Nanobody variants against a SnoaL-like protein

The target was a SnoaL-like domain-containing protein from Pseudomonadota, possibly one domain of a longer chain. The site covered a largely helical surface, along with nearby loops and a few strand residues.

Target sequence: MSETVLSLYYDAFNRGDATAMLDLLTDDVVHEPSQGEPRHGKAAFAAFLDHMNRCYRERVIDPVFLTSADGARAAAEFHLEGEYLQTDNDLPPANGQRYRLRVGAFFEIVDGRIARVSNHYNLADWLRQVSGAA

The binder was a 121-residue nanobody that started as: EVQLVESGGGVVQPGGSLRLSCAASGFTVSDQPMYWYRQAAGIERELIASIFTSGSTYYVKSVKGRFTISRDNSENTMYLQMNSLRAEDTGLYYCATREPLNRFLPSIKHWGQGTLVTVSS

Co-folded model of the target and the binder:
Amino acid sequence: MSETVLSLYYDAFNRGDATAMLDLLTDDVVHEPSQGEPRHGKAAFAAFLDHMNRCYRERVIDPVFLTSADGARAAAEFHLEGEYLQTDNDLPPANGQRYRLRVGAFFEIVDGRIARVSNHYNLADWLRQVSGAA
Amino acid sequence: EVQLVESGGGVVQPGGSLRLSCAASGFTVSDQPMYWYRQAAGIERELIASIFTSGSTYYVKSVKGRFTISRDNSENTMYLQMNSLRAEDTGLYYCATREPLNRFLPSIKHWGQGTLVTVSS
Repeated sequence: MSETVLSLYYDAFNRGDATAMLDLLTDDVVHEPSQGEPRHGKAAFAAFLDHMNRCYRERVIDPVFLTSADGARAAAEFHLEGEYLQTDNDLPPANGQRYRLRVGAFFEIVDGRIARVSNHYNLADWLRQVSGAA
Repeated sequence: EVQLVESGGGVVQPGGSLRLSCAASGFTVSDQPMYWYRQAAGIERELIASIFTSGSTYYVKSVKGRFTISRDNSENTMYLQMNSLRAEDTGLYYCATREPLNRFLPSIKHWGQGTLVTVSS
């Protein structure tokens, strides 16, 4: 159950299919970024996806999924490969920099849908990779 | 200053149609995601439709196939075409947008005032 929803989620991510991603979430989903404040609800999640798709192109590589015995918690470990395409406001200027991160993500699953996704990666490593010349 | 002004609400019979408009100022409608919410009496606003900056759309199950979200960049206006209306579609309809900051910070949400849709026999 949980592994299936994670497979669908990351397959939709890799296709750029935000509608399919949103359909896998609960209405009150909590999105916890690696840094900063949580986002609540599908509209906030959709705004995040929309912004990310304007500034970045990212793909999940070689995901491994883990689940708790009762299926209520899940995790994904993967590499994220990306391109930094448009300057993301106050972050370093975009110049098409390519980057690669190891990412851990943790999930709460309610009635077969994602109720929380929490992403973790090394921010300093991302900053180093995108702050250089292209 | 971001402002959103809804119009087009009214009273309609079941099975009927309405088109709602959301006139935007302070930003270009194609540069930020835009949303329609509805609020029935006594419950919180619920998201019903989204249009991304790419033009891609999202609908919740209860309206998919009956409602169409669109925008007109020359008028800086978003629309919601509502067909096959049902009694449960009755409520206040709000447009909204979320102004992005960066990948780490929550977007800033802006609301319109709402327009009332009543579906009754």

All structures and outcomes here were computed, not measured. Residues are numbered sequentially along each chain. Each step made one binder mutation in the baseline, the best design up to that point.

Variant F104->Y, in CDR3, had far lower predicted affinity than the baseline. The phenylalanine had rested against target L91, Y121, L123 and W126, and the variant could not be placed reliably on the target. Tyrosine adds only a hydroxyl, so this hydrophobic cluster probably lacked either room or a polar partner for it.

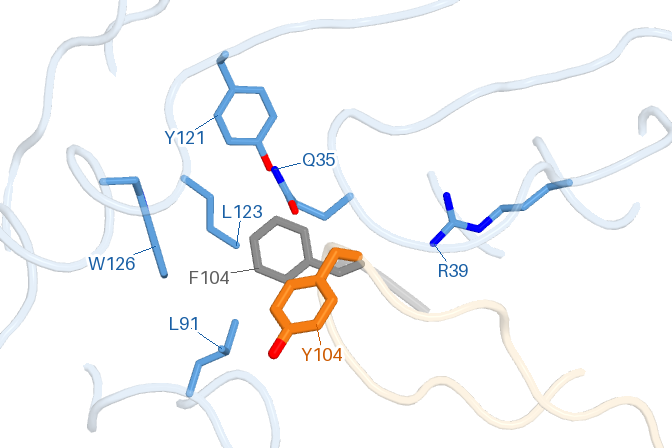
F104->Y, with the old side chain in gray, the new one in orange, and target residues including L91, Y121, L123 and W126 in blue. Here and below, any dashes link polar atoms that lie close in one sampled model; the discussion ignores those that don't recur across predictions.

When the binder took on N102->S in CDR3, the predicted result was a large loss of binding. The asparagine had hydrogen-bonded to target D90 and touched target L91. No dependable complex emerged with serine, which may have been too short to serve both loop residues.

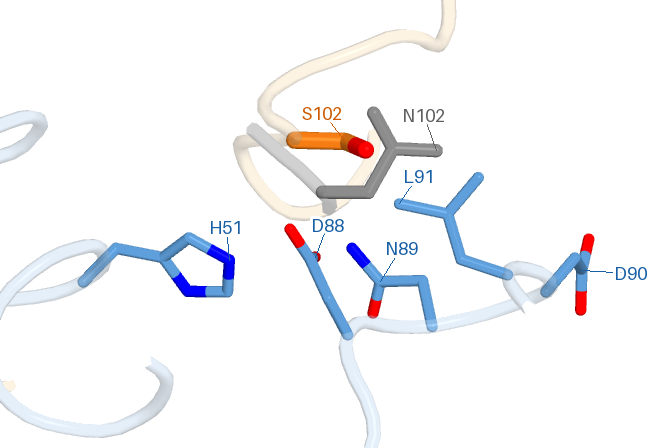
N102->S beside target D88, N89, D90 and L91.

Introducing P100->V in CDR3 gave an improvement in predicted binding. Proline had touched only target H51, whereas valine also reached target A47 and made a backbone hydrogen bond to target N89. Its branched side chain and less constrained backbone may have let the loop settle better. Elsewhere, binder F52 gained contact with target L22 and the binder F104 backbone bonded to target R39, while binder P106 left target E37. V100 joined the baseline.

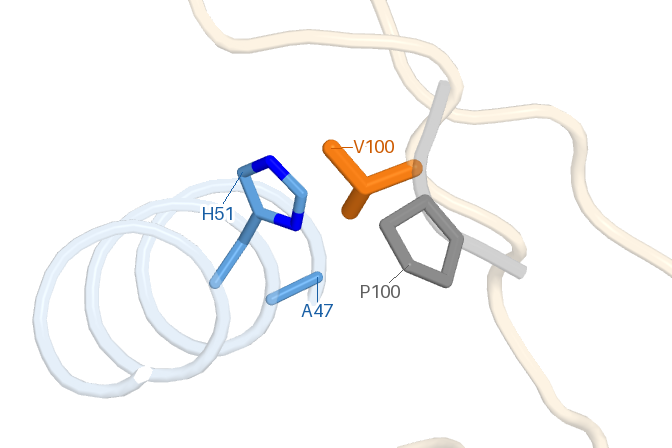
P100->V beside target A47 and H51.

With R103->H made in CDR3, binding was expected to be severely compromised. The arginine had lain against target M52, Y56, L91 and W126, with a salt bridge to target E58 and a backbone hydrogen bond to target D88. Histidine, shorter and mostly neutral, probably could not match that reach or charge, and its binding mode was left uncertain.

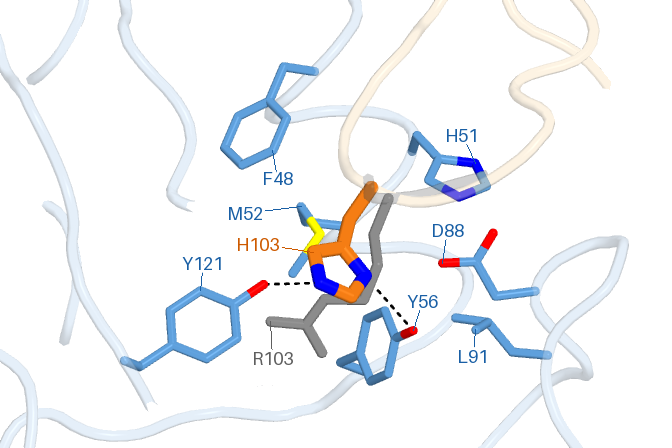
R103->H among target M52, Y56, D88 and L91.

Variant R103->A also came out far below the baseline in predicted affinity, with no trustworthy bound structure. A methyl group presumably left the space among target M52, Y56, L91 and W126 unfilled, and it offered no charge to target E58.

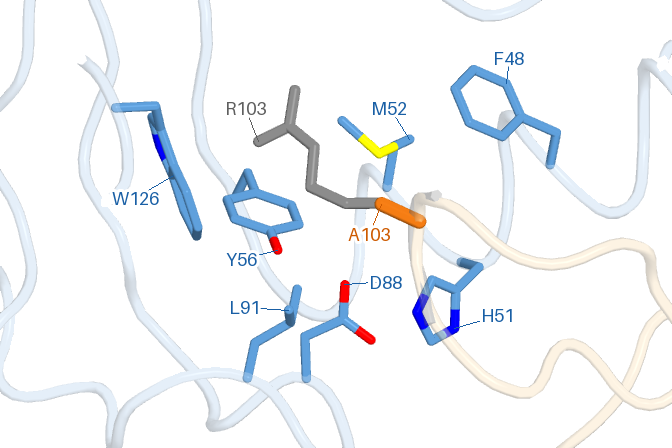
R103->A among target M52, Y56, L91 and W126.

Giving the binder T53->I in CDR2 resulted in a steep loss of modelled binding. The threonine had hydrogen-bonded to target D50 through both side chain and backbone, and had touched target R54. Isoleucine yielded no reliable complex, plausibly because it removed the hydroxyl and put extra hydrocarbon beside two charged residues.

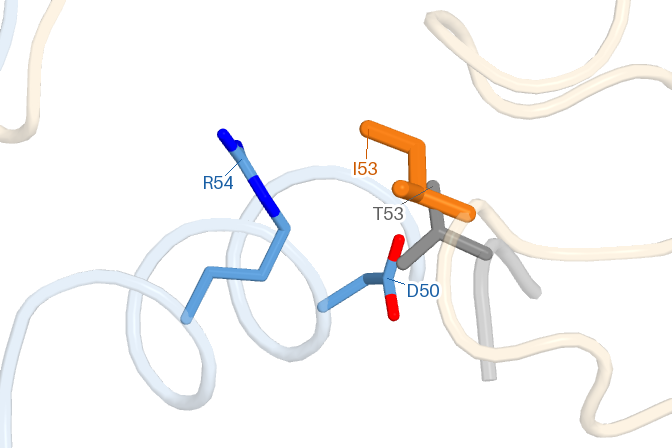
T53->I beside target D50 and R54.

Introducing F52->R in CDR2 brought a sharp decline in predicted binding. The ring had covered target A18, L22, A46 and D50, a mostly nonpolar helical patch. Although arginine could in principle pair with the aspartate, the variant found no convincing placement, suggesting that the patch preferred a flat hydrophobic group.

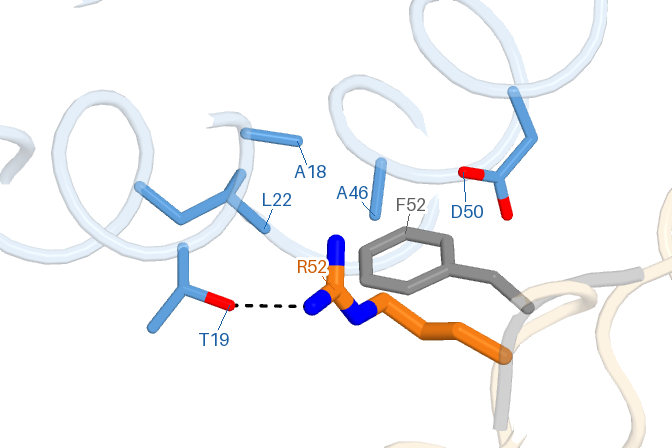
F52->R against target A18, L22, A46 and D50.

Once R98->Y was made in CDR3, binding was predicted to be badly impaired. The arginine had run along target A44 and A47 without forming a salt bridge. The variant's position on the target was uncertain, and a rigid ring may have fitted poorly where a slender, flexible chain had passed close to the helix.

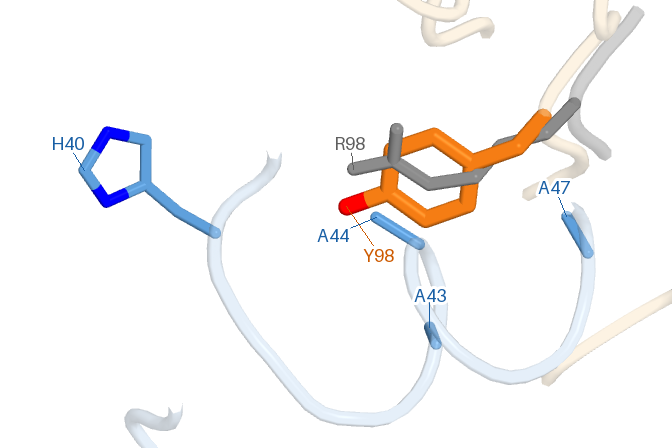
R98->Y near target A43, A44 and A47.

Variant R103->K had lower predicted affinity than the baseline, a milder drop than with histidine or alanine. Lysine kept the contacts with target M52, Y56, L91, W126 and D88 but lost the salt bridge to target E58. A backbone bond to target R39 shifted from binder F104 to the lysine, and binder R98 gained contact with target A43. A long cationic chain apparently preserved the packing, while pairing with the glutamate seemed to need arginine's longer reach.

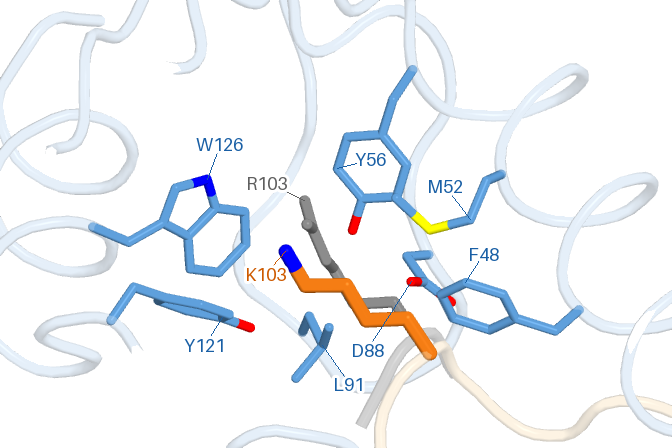
R103->K among target M52, Y56, L91 and W126.

When the binder took on L101->V in CDR3, the result was a loss of predicted binding. Both residues made the same backbone hydrogen bond to target N89, so the local contacts did not explain it. Binder F104 lost its backbone bond to target R39 and binder P106 regained target E37, which may reflect a shift in the loop.

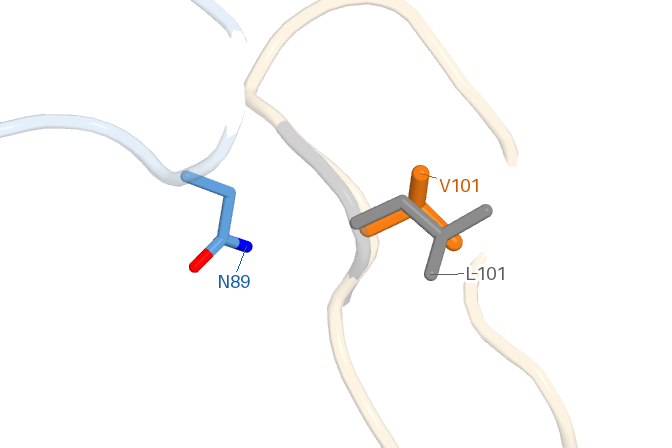
L101->V beside target N89.

Introducing Y35->W in CDR1 produced a large decline in modelled binding. The tyrosine had sat against target A43 and hydrogen-bonded to its backbone. Tryptophan gave no credible bound arrangement, probably because its double ring was too bulky so near the helix.

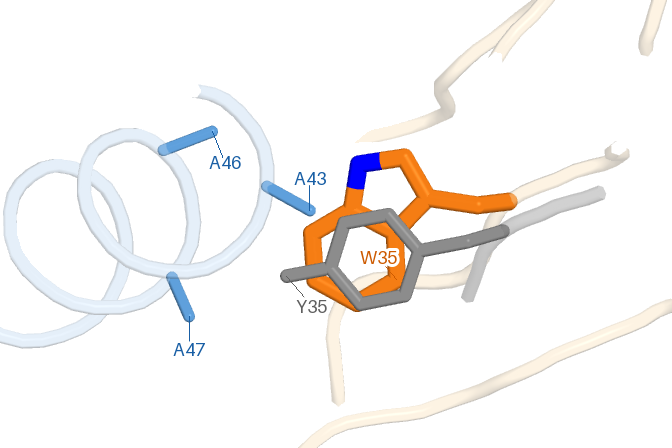
Y35->W facing target A43, A46 and A47.

With R98->F made in CDR3, binding was expected to be greatly weakened, and the complex could not be modelled with confidence. Since phenylalanine fared like tyrosine, the hydroxyl was unlikely to be the cause. Either a ring fitted poorly against target A44 and A47, or the arginine's charge mattered in a way its contacts did not show.

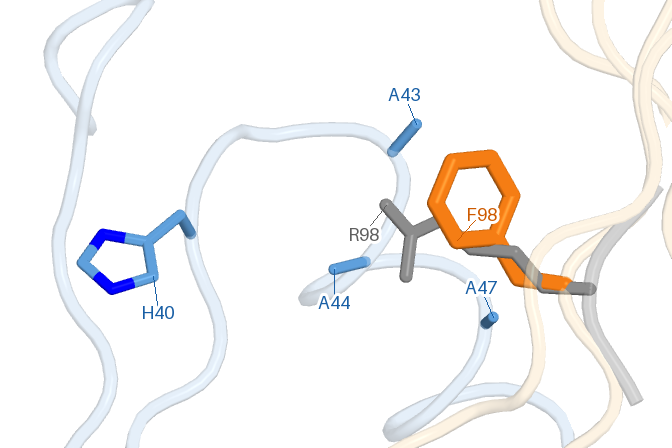
R98->F near target A43, A44 and A47.

Variant Y35->R, in CDR1, had far lower predicted affinity than the baseline and no well-defined binding mode. It replaced the ring on target A43 with a long charged chain, which that alanine-rich stretch of helix was probably ill suited to bury.

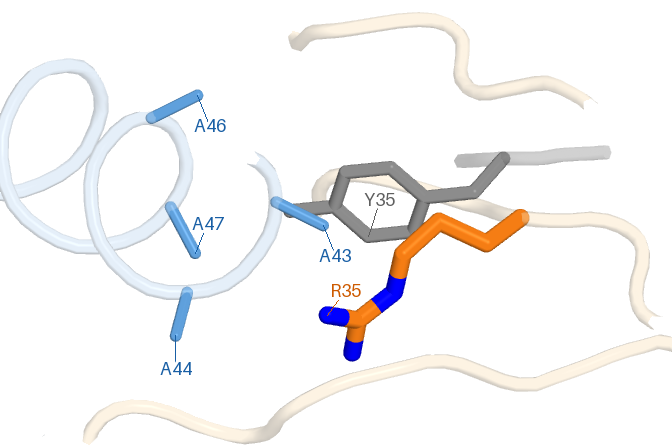
Y35->R facing target A43, A44, A46 and A47.

Giving the binder Y58->W in CDR2 resulted in a large improvement in predicted binding. Tyrosine had touched target L22, D23 and K42, hydrogen-bonding to the lysine. Tryptophan lay across target T19, L22 and K42 and bonded to target D23 instead. The indole probably suited this spot by pairing a broader face with an NH donor for the aspartate. Binder P33 and R98 also gained contact with target D50 and A43, respectively, while binder V100 lost its backbone bond to target N89. W58 was carried forward with V100.

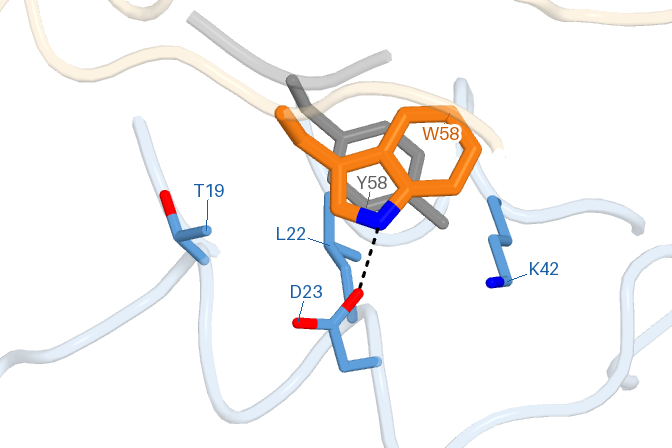
Y58->W against target T19, L22, D23 and K42.

Introducing Y35->F in CDR1 gave a further improvement in predicted binding. The tyrosine's hydrogen bonds to the backbone of target A43 and A47 disappeared, while the ring stayed on target A43 and added target A46. Those bonds may not have repaid the cost of burying a hydroxyl, and the smaller ring may have sat more snugly. F35 entered the baseline.

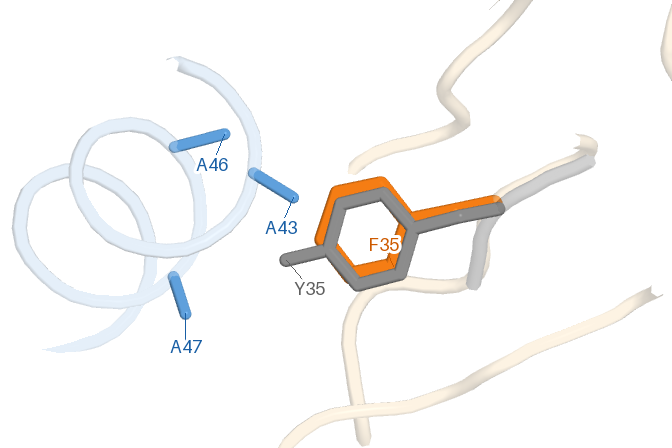
Y35->F facing target A43, A46 and A47.

The best design overall combined P100->V, Y58->W and Y35->F. It had a confidently modelled interface and was predicted to bind far better than the start.

Final sequence: EVQLVESGGGVVQPGGSLRLSCAASGFTVSDQPMFWYRQAAGIERELIASIFTSGSTWYVKSVKGRFTISRDNSENTMYLQMNSLRAEDTGLYYCATREVLNRFLPSIKHWGQGTLVTVSS

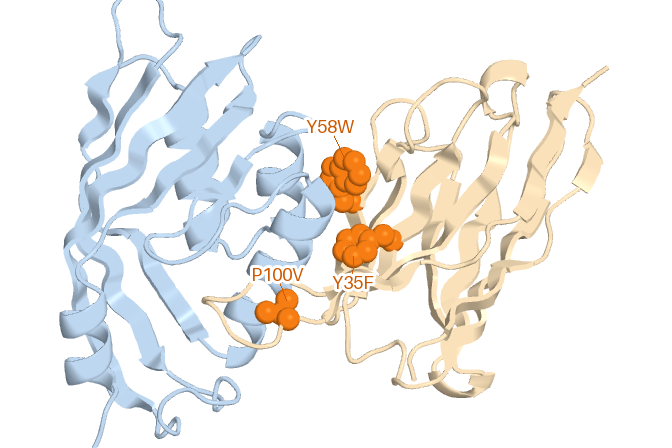
The final complex, with the target in pale blue, the binder in pale orange, and binder F35, W58 and V100 as orange spheres.

Against this target, the predictions favored a binder that covered the helical surface with well-fitted, mostly nonpolar side chains. That meant phenylalanine at binder positions 35 and 52, valine at 100, and tryptophan at 58, where it could also bond to target D23. Binder T53 and N102 supplied hydrogen bonds to target D50 and D90. In CDR3, the favored choices also included arginine at 103 to span the hydrophobic residues and reach target E58, phenylalanine at 104 against target L91, L123 and W126, arginine at 98 along the helix, and leucine over valine at 101.

The predictions argued against arginine at binder positions 35 and 52, tryptophan at 35, aromatic rings at 98, isoleucine at 53, shorter side chains at 102 and 103, and an added hydroxyl at 104. The preferred ring size depended on location, larger beside target L22 and K42 and smaller against the alanine-rich helix.